# Reading a nanobody interface, mutant by mutant

The target is a DUF6894 domain-containing protein from Methylobacterium.

Target sequence: MPMVYVDTFDGVATFDDVGIELADTSAIRDYVRSVLINMLATERCGDDGLRCHANVRDASGRQVLAASLVLTLTVPD

Starting nanobody, numbered sequentially along the chain: QLQLVESGGGLVQAGGSMRLSCAASRNTFRLVVGWHRQAPGKQRELVAKIAFLSIKYADSVKGRFTISRDNTKNTVYLQMNSLKVEDTAVYYCAARYSSKSYPYWGQGTQVTVSS

Folding the sequences together gives this model.
């Protein structure tokens, strides 16, 4: 099963040196979704929300998927 | 600014079990968190690490130790089963953003396995 690595960016860069074996593109999408949801769930919101980005690399270092999760807070006037 | 505090160590007989806790001052989900150990006269070695939902173990502990993370308590655990005398060491919790960054380290907790 192919090994992939998920790097994340939310004002601080985190580079994955553990990796995970995932069977296919669908499994990669599901995993990245879970990572981003958990990042959002564990962060405090700033005044304007939260932004989390993820890059997925394969074992050769090639990018195979990029994803973002954004919460935007707007106070009506 | 991240503080890590290990607990749960002590004396245990060979074949026994013990659970270590690494309490963090804030959430560590976006960090690579690892347990390391250092026996007297030896270099500190990685035991287990967790990045997001993926896990890796040192060969010497596979099948016996389990790392887990509880984000609601900002705590990472190391469940140690089937303990051997050679598992005797000070166990340290470490958290880092990458292999290139210096980890935040805890103070360590002594685990002693007697025959």
């Amino acid at each position: 099963m192919p090994m992939v690595y998920v790097d994340t960016f939310d004002g601080v860069a985190t580079f994955d040196d553990v990796g995970i074996e995932l069977a296919d593109t669908s499994a990669i999408r599901d995993y990245v979704r879970s990572v981003l949801i958990n990042m959002l769930a564990t962060e405090r919101c700033g005044d304007d929300g939260l932004r989390c980005h993820a890059n997925v690399r394969d074992a050769s270092g090639r990018q195979v998927l990029a994803a973002s999760l954004v919460l935007t807070l707007t106070v009506p006037d | 600014q991240l503080q890590l505090v290990e607990s749960g160590g002590g004396l245990v007989q060979a074949g026994g079990s013990m659970r270590l806790s690494c309490a963090a001052s804030r959430n560590t989900f976006r960090l690579v968190v690892g347990w390391h150990r250092q026996a007297p006269g030896k270099q500190r070695e990685l035991v287990a690490k967790i990045a997001f939902l993926s896990i890796k173990y040192a060969d010497s502990v596979k099948g016996r130790f389990t790392i887990s993370r509880d984000n609601t308590k900002n705590t990472v655990y190391l469940q140690m089963n089937s303990l051997k005398v050679e598992d005797t060491a000070v166990y340290y919790c470490a958290a880092r953003y990458s292999s290139k960054s210096y980890p935040y380290w805890g103070q360590g907790t002594q685990v002693t396995v007697s025959s």

Nothing here is measured at the bench: every structure and every effect on binding is a computed prediction.

## 1. K49V and I55T

Would a mutant with K49V and I55T bind better or worse than the starting design, our first baseline? Far better, the prediction says, and both changes carry forward.

In the binder's CDR2, Lys49 forms a salt bridge with target Asp17 and leans on target Val18, which binder Ile55 grazes. Neither replacement keeps a steady contact. Meanwhile, binder Arg30 in CDR1 gives up packing against target Asp10 and a hydrogen bond to Thr14, and bonds instead to the target's Thr42 and Met39 backbone. The binder may be settling differently, but the contacts do not readily explain so large a gain.

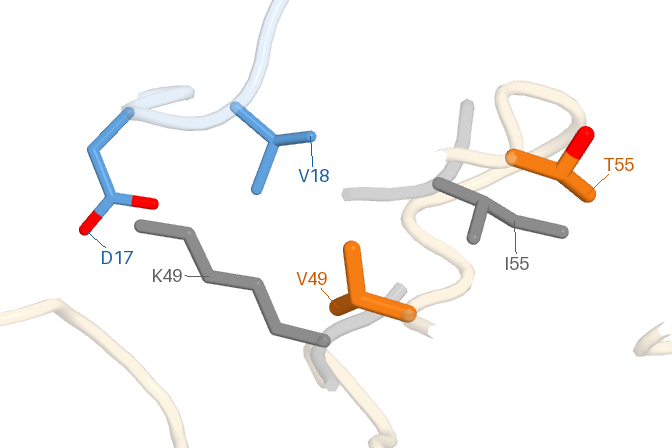
K49V and I55T near target Asp17 and Val18, with old side chains gray, new ones orange and target residues blue. The close-ups each come from a single predicted structure, whose polar contacts are dashed; the text counts only contacts that most of the models share.

## 2. F29S, S54R and S99M

Do you think F29S, S54R and S99M leave the target held more firmly? No, far less firmly in the model, so the baseline stays.

In the baseline, binder Phe29 covers Val35, Asn38 and Met39 on the target's helix. Binder Ser54 bonds to the target's Gly19 backbone and touches Ile20, while binder Ser99 in CDR3 bonds to target Asp17. The mutant cannot be placed reliably, so its contacts are unknown. Stripping a ring from a largely hydrophobic patch is plausibly costly, though any of the changes could contribute.

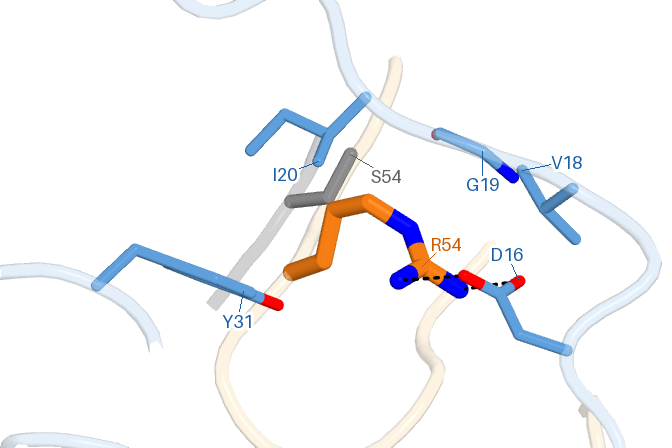
S54R with target Asp16, Val18, Gly19, Ile20 and Tyr31.

## 3. S54N and K56T

Do S54N and K56T raise, lower or preserve binding? They lower predicted binding sharply, and we drop them.

Binder Asn54 keeps serine's contacts with target Gly19 and Ile20. Binder Lys56, however, rests against target Val18, and the shorter threonine does not. The bonds from binder Arg30 to target Met39 and Thr42 also disappear. Lost cover over Val18 is a reasonable suspect, but the pair does not isolate it.

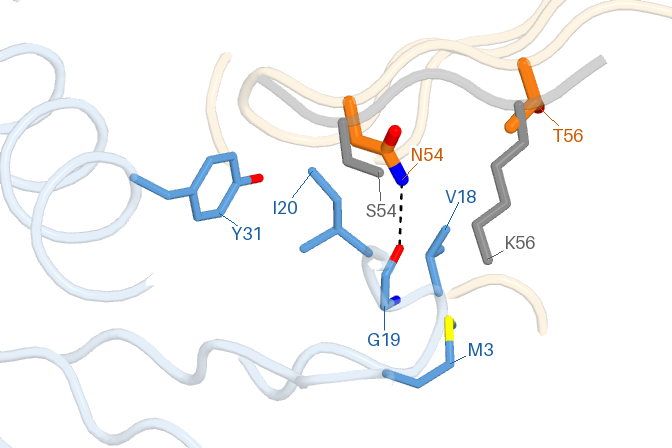
S54N and K56T near target Val18, Gly19 and Ile20.

## 4. L53Y and S99N

Is there any binding penalty from L53Y and S99N? Yes, a heavy one is predicted, and neither is kept.

Binder Tyr53 retains leucine's packing against target Tyr31 and Ser34 and adds Val35, but loses the backbone hydrogen bond to Tyr31. Binder Asn99 gives up serine's bonds to target Asp17 and only brushes Phe15. Binder Ser98 gains a bond to the target's Phe15 backbone, while the binder's framework Asn71 leaves target Thr42. The new contacts apparently cannot repay the lost ones.

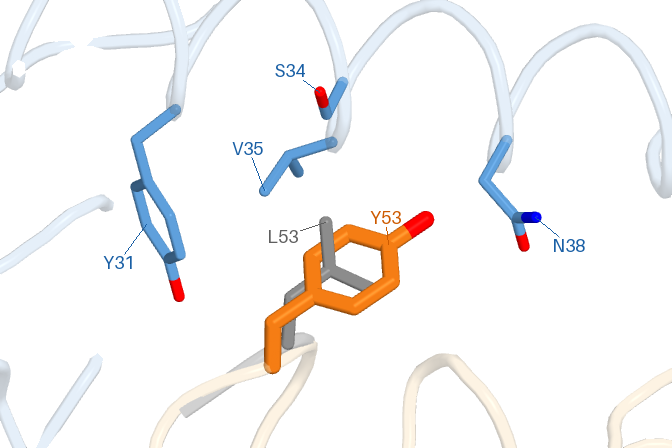
L53Y beside target Tyr31, Ser34, Val35 and Asn38.

## 5. N27S, S54W and K56I

Do N27S, S54W and K56I weaken the interaction? Yes, the modelled interaction weakens greatly, and the baseline stands.

The original binder residues all touch the target: Asn27 at its Thr42, Ser54 at its Gly19 and Ile20, and Lys56 at its Val18. No trustworthy arrangement emerges for the mutant. Tryptophan may be too bulky so near the target's backbone, but that remains a guess.

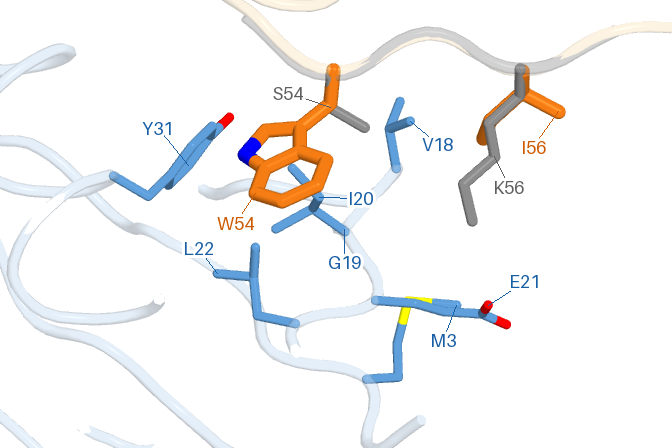
S54W and K56I, laid onto the baseline's pose, near target Val18, Gly19, Ile20 and Tyr31.

## 6. A51H, S98P and S101E

After A51H, S98P and S101E, does the nanobody bind more or less avidly? More avidly, by prediction, and this mutant becomes the baseline.

Binder Ala51 touches only target Val18; histidine keeps that contact and also lies against target Asp16, hydrogen-bonding to it. Binder Ser98 skims target Asp17, whereas proline settles against Thr14. Next door, binder Ser99 gains a bond to the target's Phe15 backbone, perhaps because proline stiffens CDR3. Binder position 101 has no lasting contact either way, and binder Arg30 loses its bonds to target Met39 and Thr42. The credit belongs to the changes as a group.

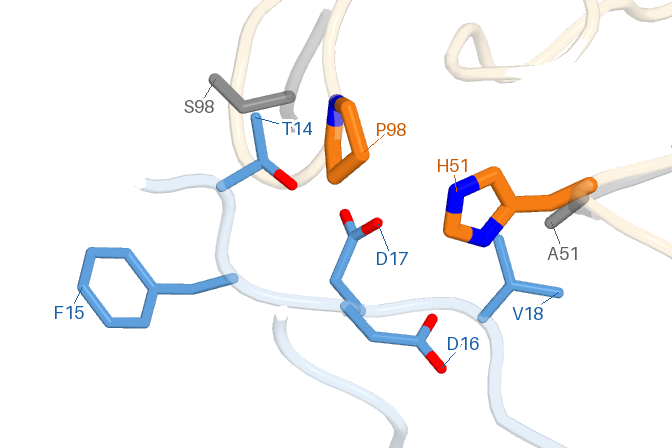
A51H and S98P along target Thr14 through Val18.

## 7. R30Q

Would the R30Q mutant bind better or worse than the baseline? Neither; it is predicted to bind about the same, and arginine stays.

Binder Arg30 forms salt bridges with target Asp10 and Glu43. Glutamine hydrogen-bonds to those acids and to target Thr8, and still touches Met39. Neutral hydrogen bonds seem able to stand in for charge pairing here.

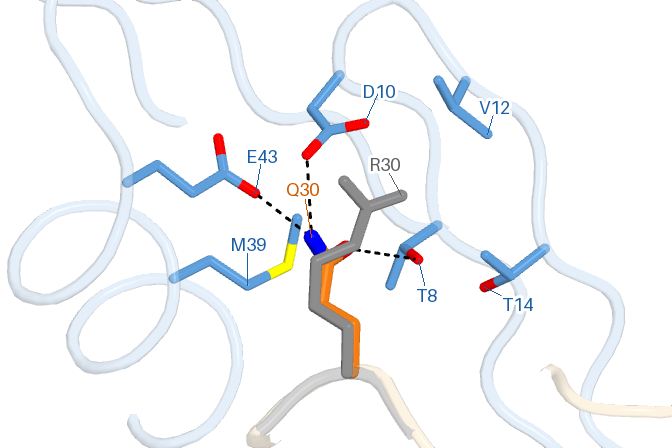
R30Q among target Thr8, Asp10, Met39 and Glu43.

## 8. R96Y, Y97K and P98A

Would you expect a firmer hold with R96Y, Y97K and P98A? The computed hold is much looser, so we keep the baseline.

Binder Tyr96 still touches and hydrogen-bonds to target Asp17, but cannot reproduce arginine's salt bridge. Binder Lys97 grazes target Val12 and Thr14, where tyrosine has no steady contact, and binder Ala98 loses proline's seat on Thr14. Binder Ser99 also loses its backbone-mediated bonds with target Phe15 and Asp17. New bonds from binder Arg30 and Lys56 do not appear to offset the loosened CDR3.

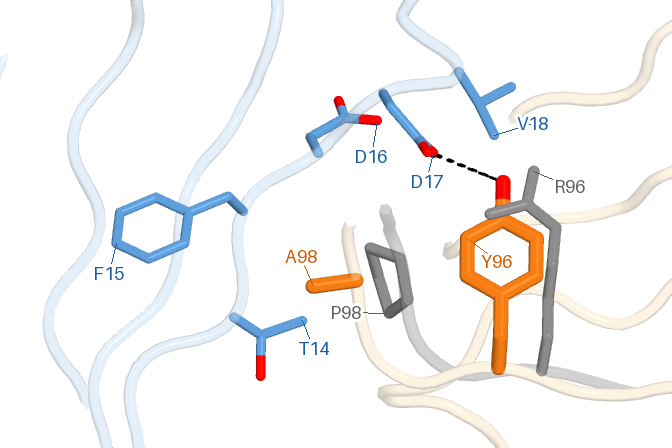
R96Y and P98A near target Thr14, Phe15 and Asp17.

## 9. P98W

Does P98W raise, lower or preserve binding? It lowers predicted binding steeply, and proline stays.

Tryptophan spreads over target Ala13, Thr14 and Phe15, where proline meets only Thr14, and binder Lys56 gains a bond to the target's Val18 backbone. Yet binder Ser99 again loses its backbone-mediated bonds with target Phe15 and Asp17, and binder Asn71 loses its bond to target Asn38. This single change suggests that loop shape matters more here than extra surface.

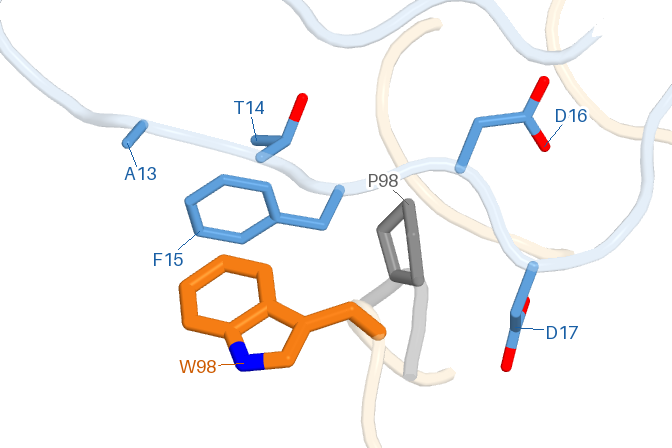
P98W beside target Ala13 through Asp17.

## 10. S54A

Any binding penalty from S54A? None is predicted, and no bonus either, so serine remains.

Alanine cannot make serine's hydrogen bond to the target's Gly19 backbone, but still nestles against Ile20. Binder Lys56 picks up a bond to the target's Val18 backbone. Either the serine hydroxyl contributes little, or the new bond compensates.

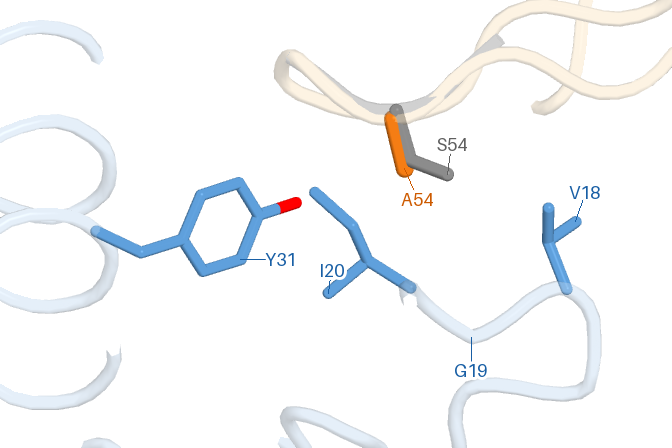
S54A near target Val18, Gly19, Ile20 and Tyr31.

## 11. N27S, R30I and S54R

Do N27S, R30I and S54R weaken the interaction? Yes, in the model they do, and they are set aside.

Binder Ser27 scarcely reaches target Thr42, where asparagine rests. Binder Ile30 touches target Thr14 and Met39 but offers nothing to Asp10 and Glu43, the acids that both arginine and glutamine engage. Binder Arg54 keeps target Ile20 without the Gly19 bond, and binder Tyr97 gains contact with target Thr14. Leaving those acids without a partner may account for part of the loss.

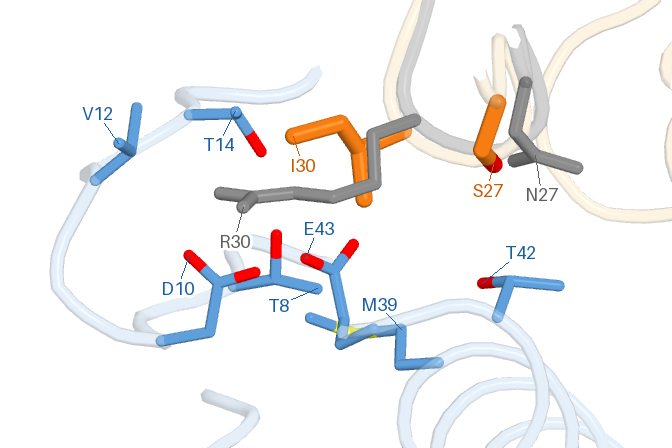
R30I and N27S near target Asp10, Thr14, Met39, Thr42 and Glu43.

## 12. F52L

After F52L, is the target bound more or less avidly? More avidly, the calculation suggests, and leucine joins the baseline.

Both side chains sit against target Val6, Thr8 and Val35, where strand meets helix. The difference appears at binder Arg30, which now lies against target Thr8 and hydrogen-bonds to its side chain and backbone. The smaller leucine may satisfy the hydrophobic patch while leaving arginine room to settle.

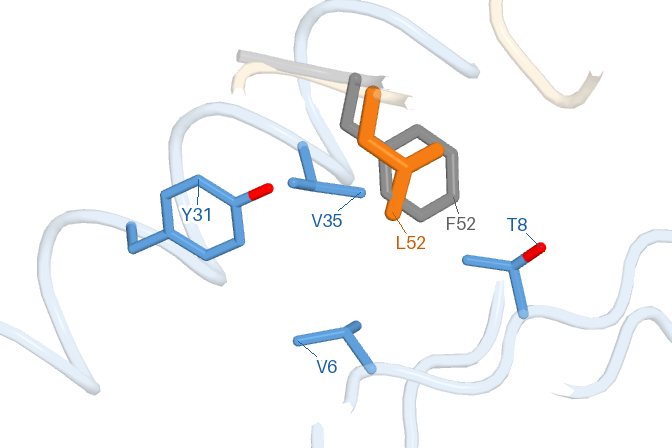
F52L among target Val6, Thr8, Tyr31 and Val35.

## 13. R30V, H51F and L52S

Would a mutant carrying R30V, H51F and L52S bind better or worse? Far worse, as predicted, and the baseline is unchanged.

The model finds no dependable fit, so we can reason only from what is removed. Valine cannot reproduce binder Arg30's polar network with target Thr8, Asp10, Val12 and Glu43. Phenylalanine lacks histidine's ability to hydrogen-bond to target Asp16, and serine is a poor substitute for leucine against target Val6 and Val35. Each could plausibly hurt.

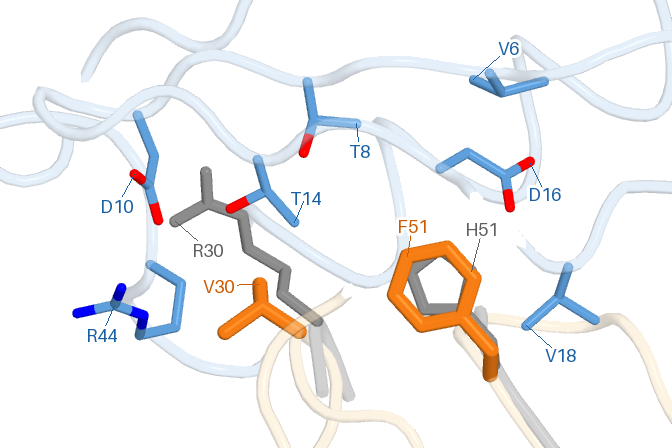
R30V and H51F with target Thr8, Asp10, Asp16 and Val18.

## 14. V32S and S54G

What do you make of V32S with S54G: is the target held more firmly? No, the predicted hold is far weaker, and both are dropped.

In the baseline, binder Val32 joins His51 and Lys56 around target Val18, while binder Ser54 engages the adjoining target Gly19 and Ile20. The mutant's placement is too uncertain to read. Serine may spoil the hydrophobic cover, and glycine may slacken CDR2.

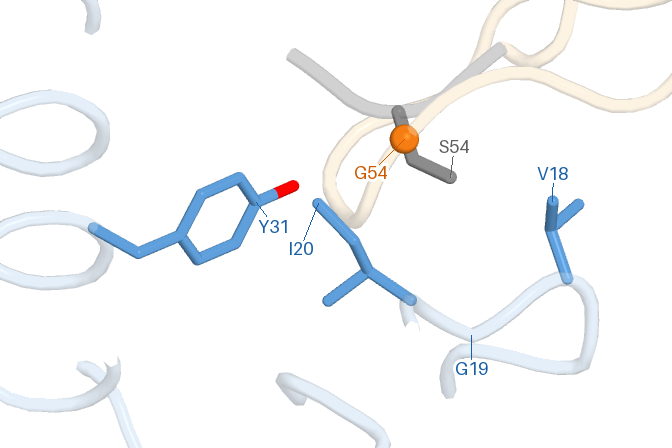
S54G, laid onto the baseline's pose, near target Val18, Gly19, Ile20 and Tyr31.

## 15. L53F

Does L53F raise, lower or preserve binding? It roughly preserves predicted binding, and leucine stays.

Phenylalanine keeps the backbone bond to target Tyr31 and the packing against Tyr31 and Ser34, and extends to Val35 and Asn38. However, binder Leu52 loses target Thr8, and binder Asn71 loses target Thr42, so gains and losses may cancel. Since a ring is tolerated here, mutant 4's trouble may lie with the tyrosine hydroxyl or with S99N.

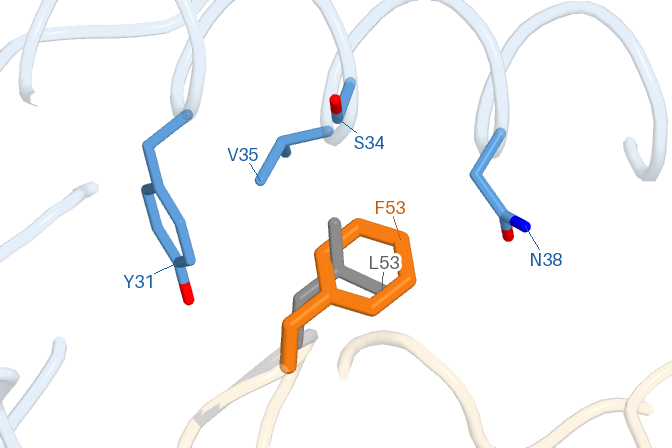
L53F beside target Tyr31, Ser34, Val35 and Asn38.

## 16. V33I, S54G and P98A

Do V33I, S54G and P98A carry a binding penalty? Yes, a penalty is predicted, and none is kept.

Binder position 33 makes no steady contact as valine or isoleucine. Binder Gly54 loses the bond to target Gly19 and only skims Ile20 and Tyr31. Binder Ala98 meets target Phe15 rather than Thr14, and binder Ser99 loses its bond to the Phe15 backbone. Binder Arg30 and Lys56 gain hydrogen bonds, but floppier loops may outweigh them. S54G also appears in mutant 14, so the larger loss there points tentatively to V32S.

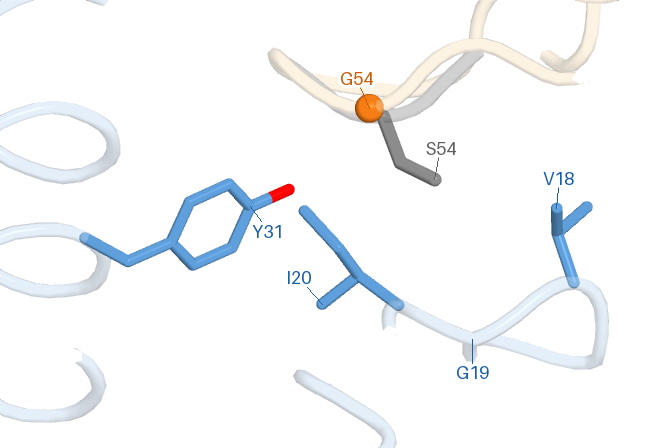
S54G near target Val18, Gly19, Ile20 and Tyr31.

## What does this target want from a binder?

The best of the series is mutant 12, which carries K49V, I55T, A51H, S98P, S101E and F52L. It is predicted to bind far better than the start, with a confidently modelled interface.

Final sequence: QLQLVESGGGLVQAGGSMRLSCAASRNTFRLVVGWHRQAPGKQRELVAVIHLLSTKYADSVKGRFTISRDNTKNTVYLQMNSLKVEDTAVYYCAARYPSKEYPYWGQGTQVTVSS

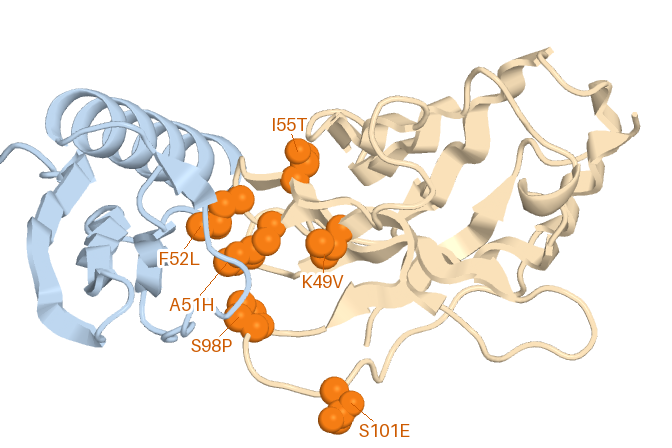
The whole final complex, with the target pale blue, the binder pale orange and side chains that differ from the start as orange spheres.

The predictions favor hydrophobic cover on the target's helix and neighboring strand: binder Phe29 over target Val35 and Met39, binder Leu53 against target Tyr31, and binder Leu52 against target Val6 and Val35. Leucine beats phenylalanine at binder position 52, while the two tie at 53. Around target Val18, the favored design keeps binder Val32, Lys56 and His51, the last also bonding to target Asp16. Binder Val49 and Thr55 are favored as a pair despite making no steady contact.

The target's Asp10 and Glu43 appear to want a long hydrogen-bond donor at binder position 30, either arginine or glutamine. Binder position 54 suits a small side chain, serine or alanine; glycine and larger residues occur only in poorer mutants, though always alongside other changes. In CDR3, the predictions favor binder Arg96 paired with target Asp17, and binder Pro98 and Ser99 set along the target's loop from Thr14 to Asp17.

They argue against serine at the hydrophobic contacts, bulk at binder position 98, and changes that break binder Ser99's hydrogen bonds. Touching more of this target does not, by itself, improve predicted binding.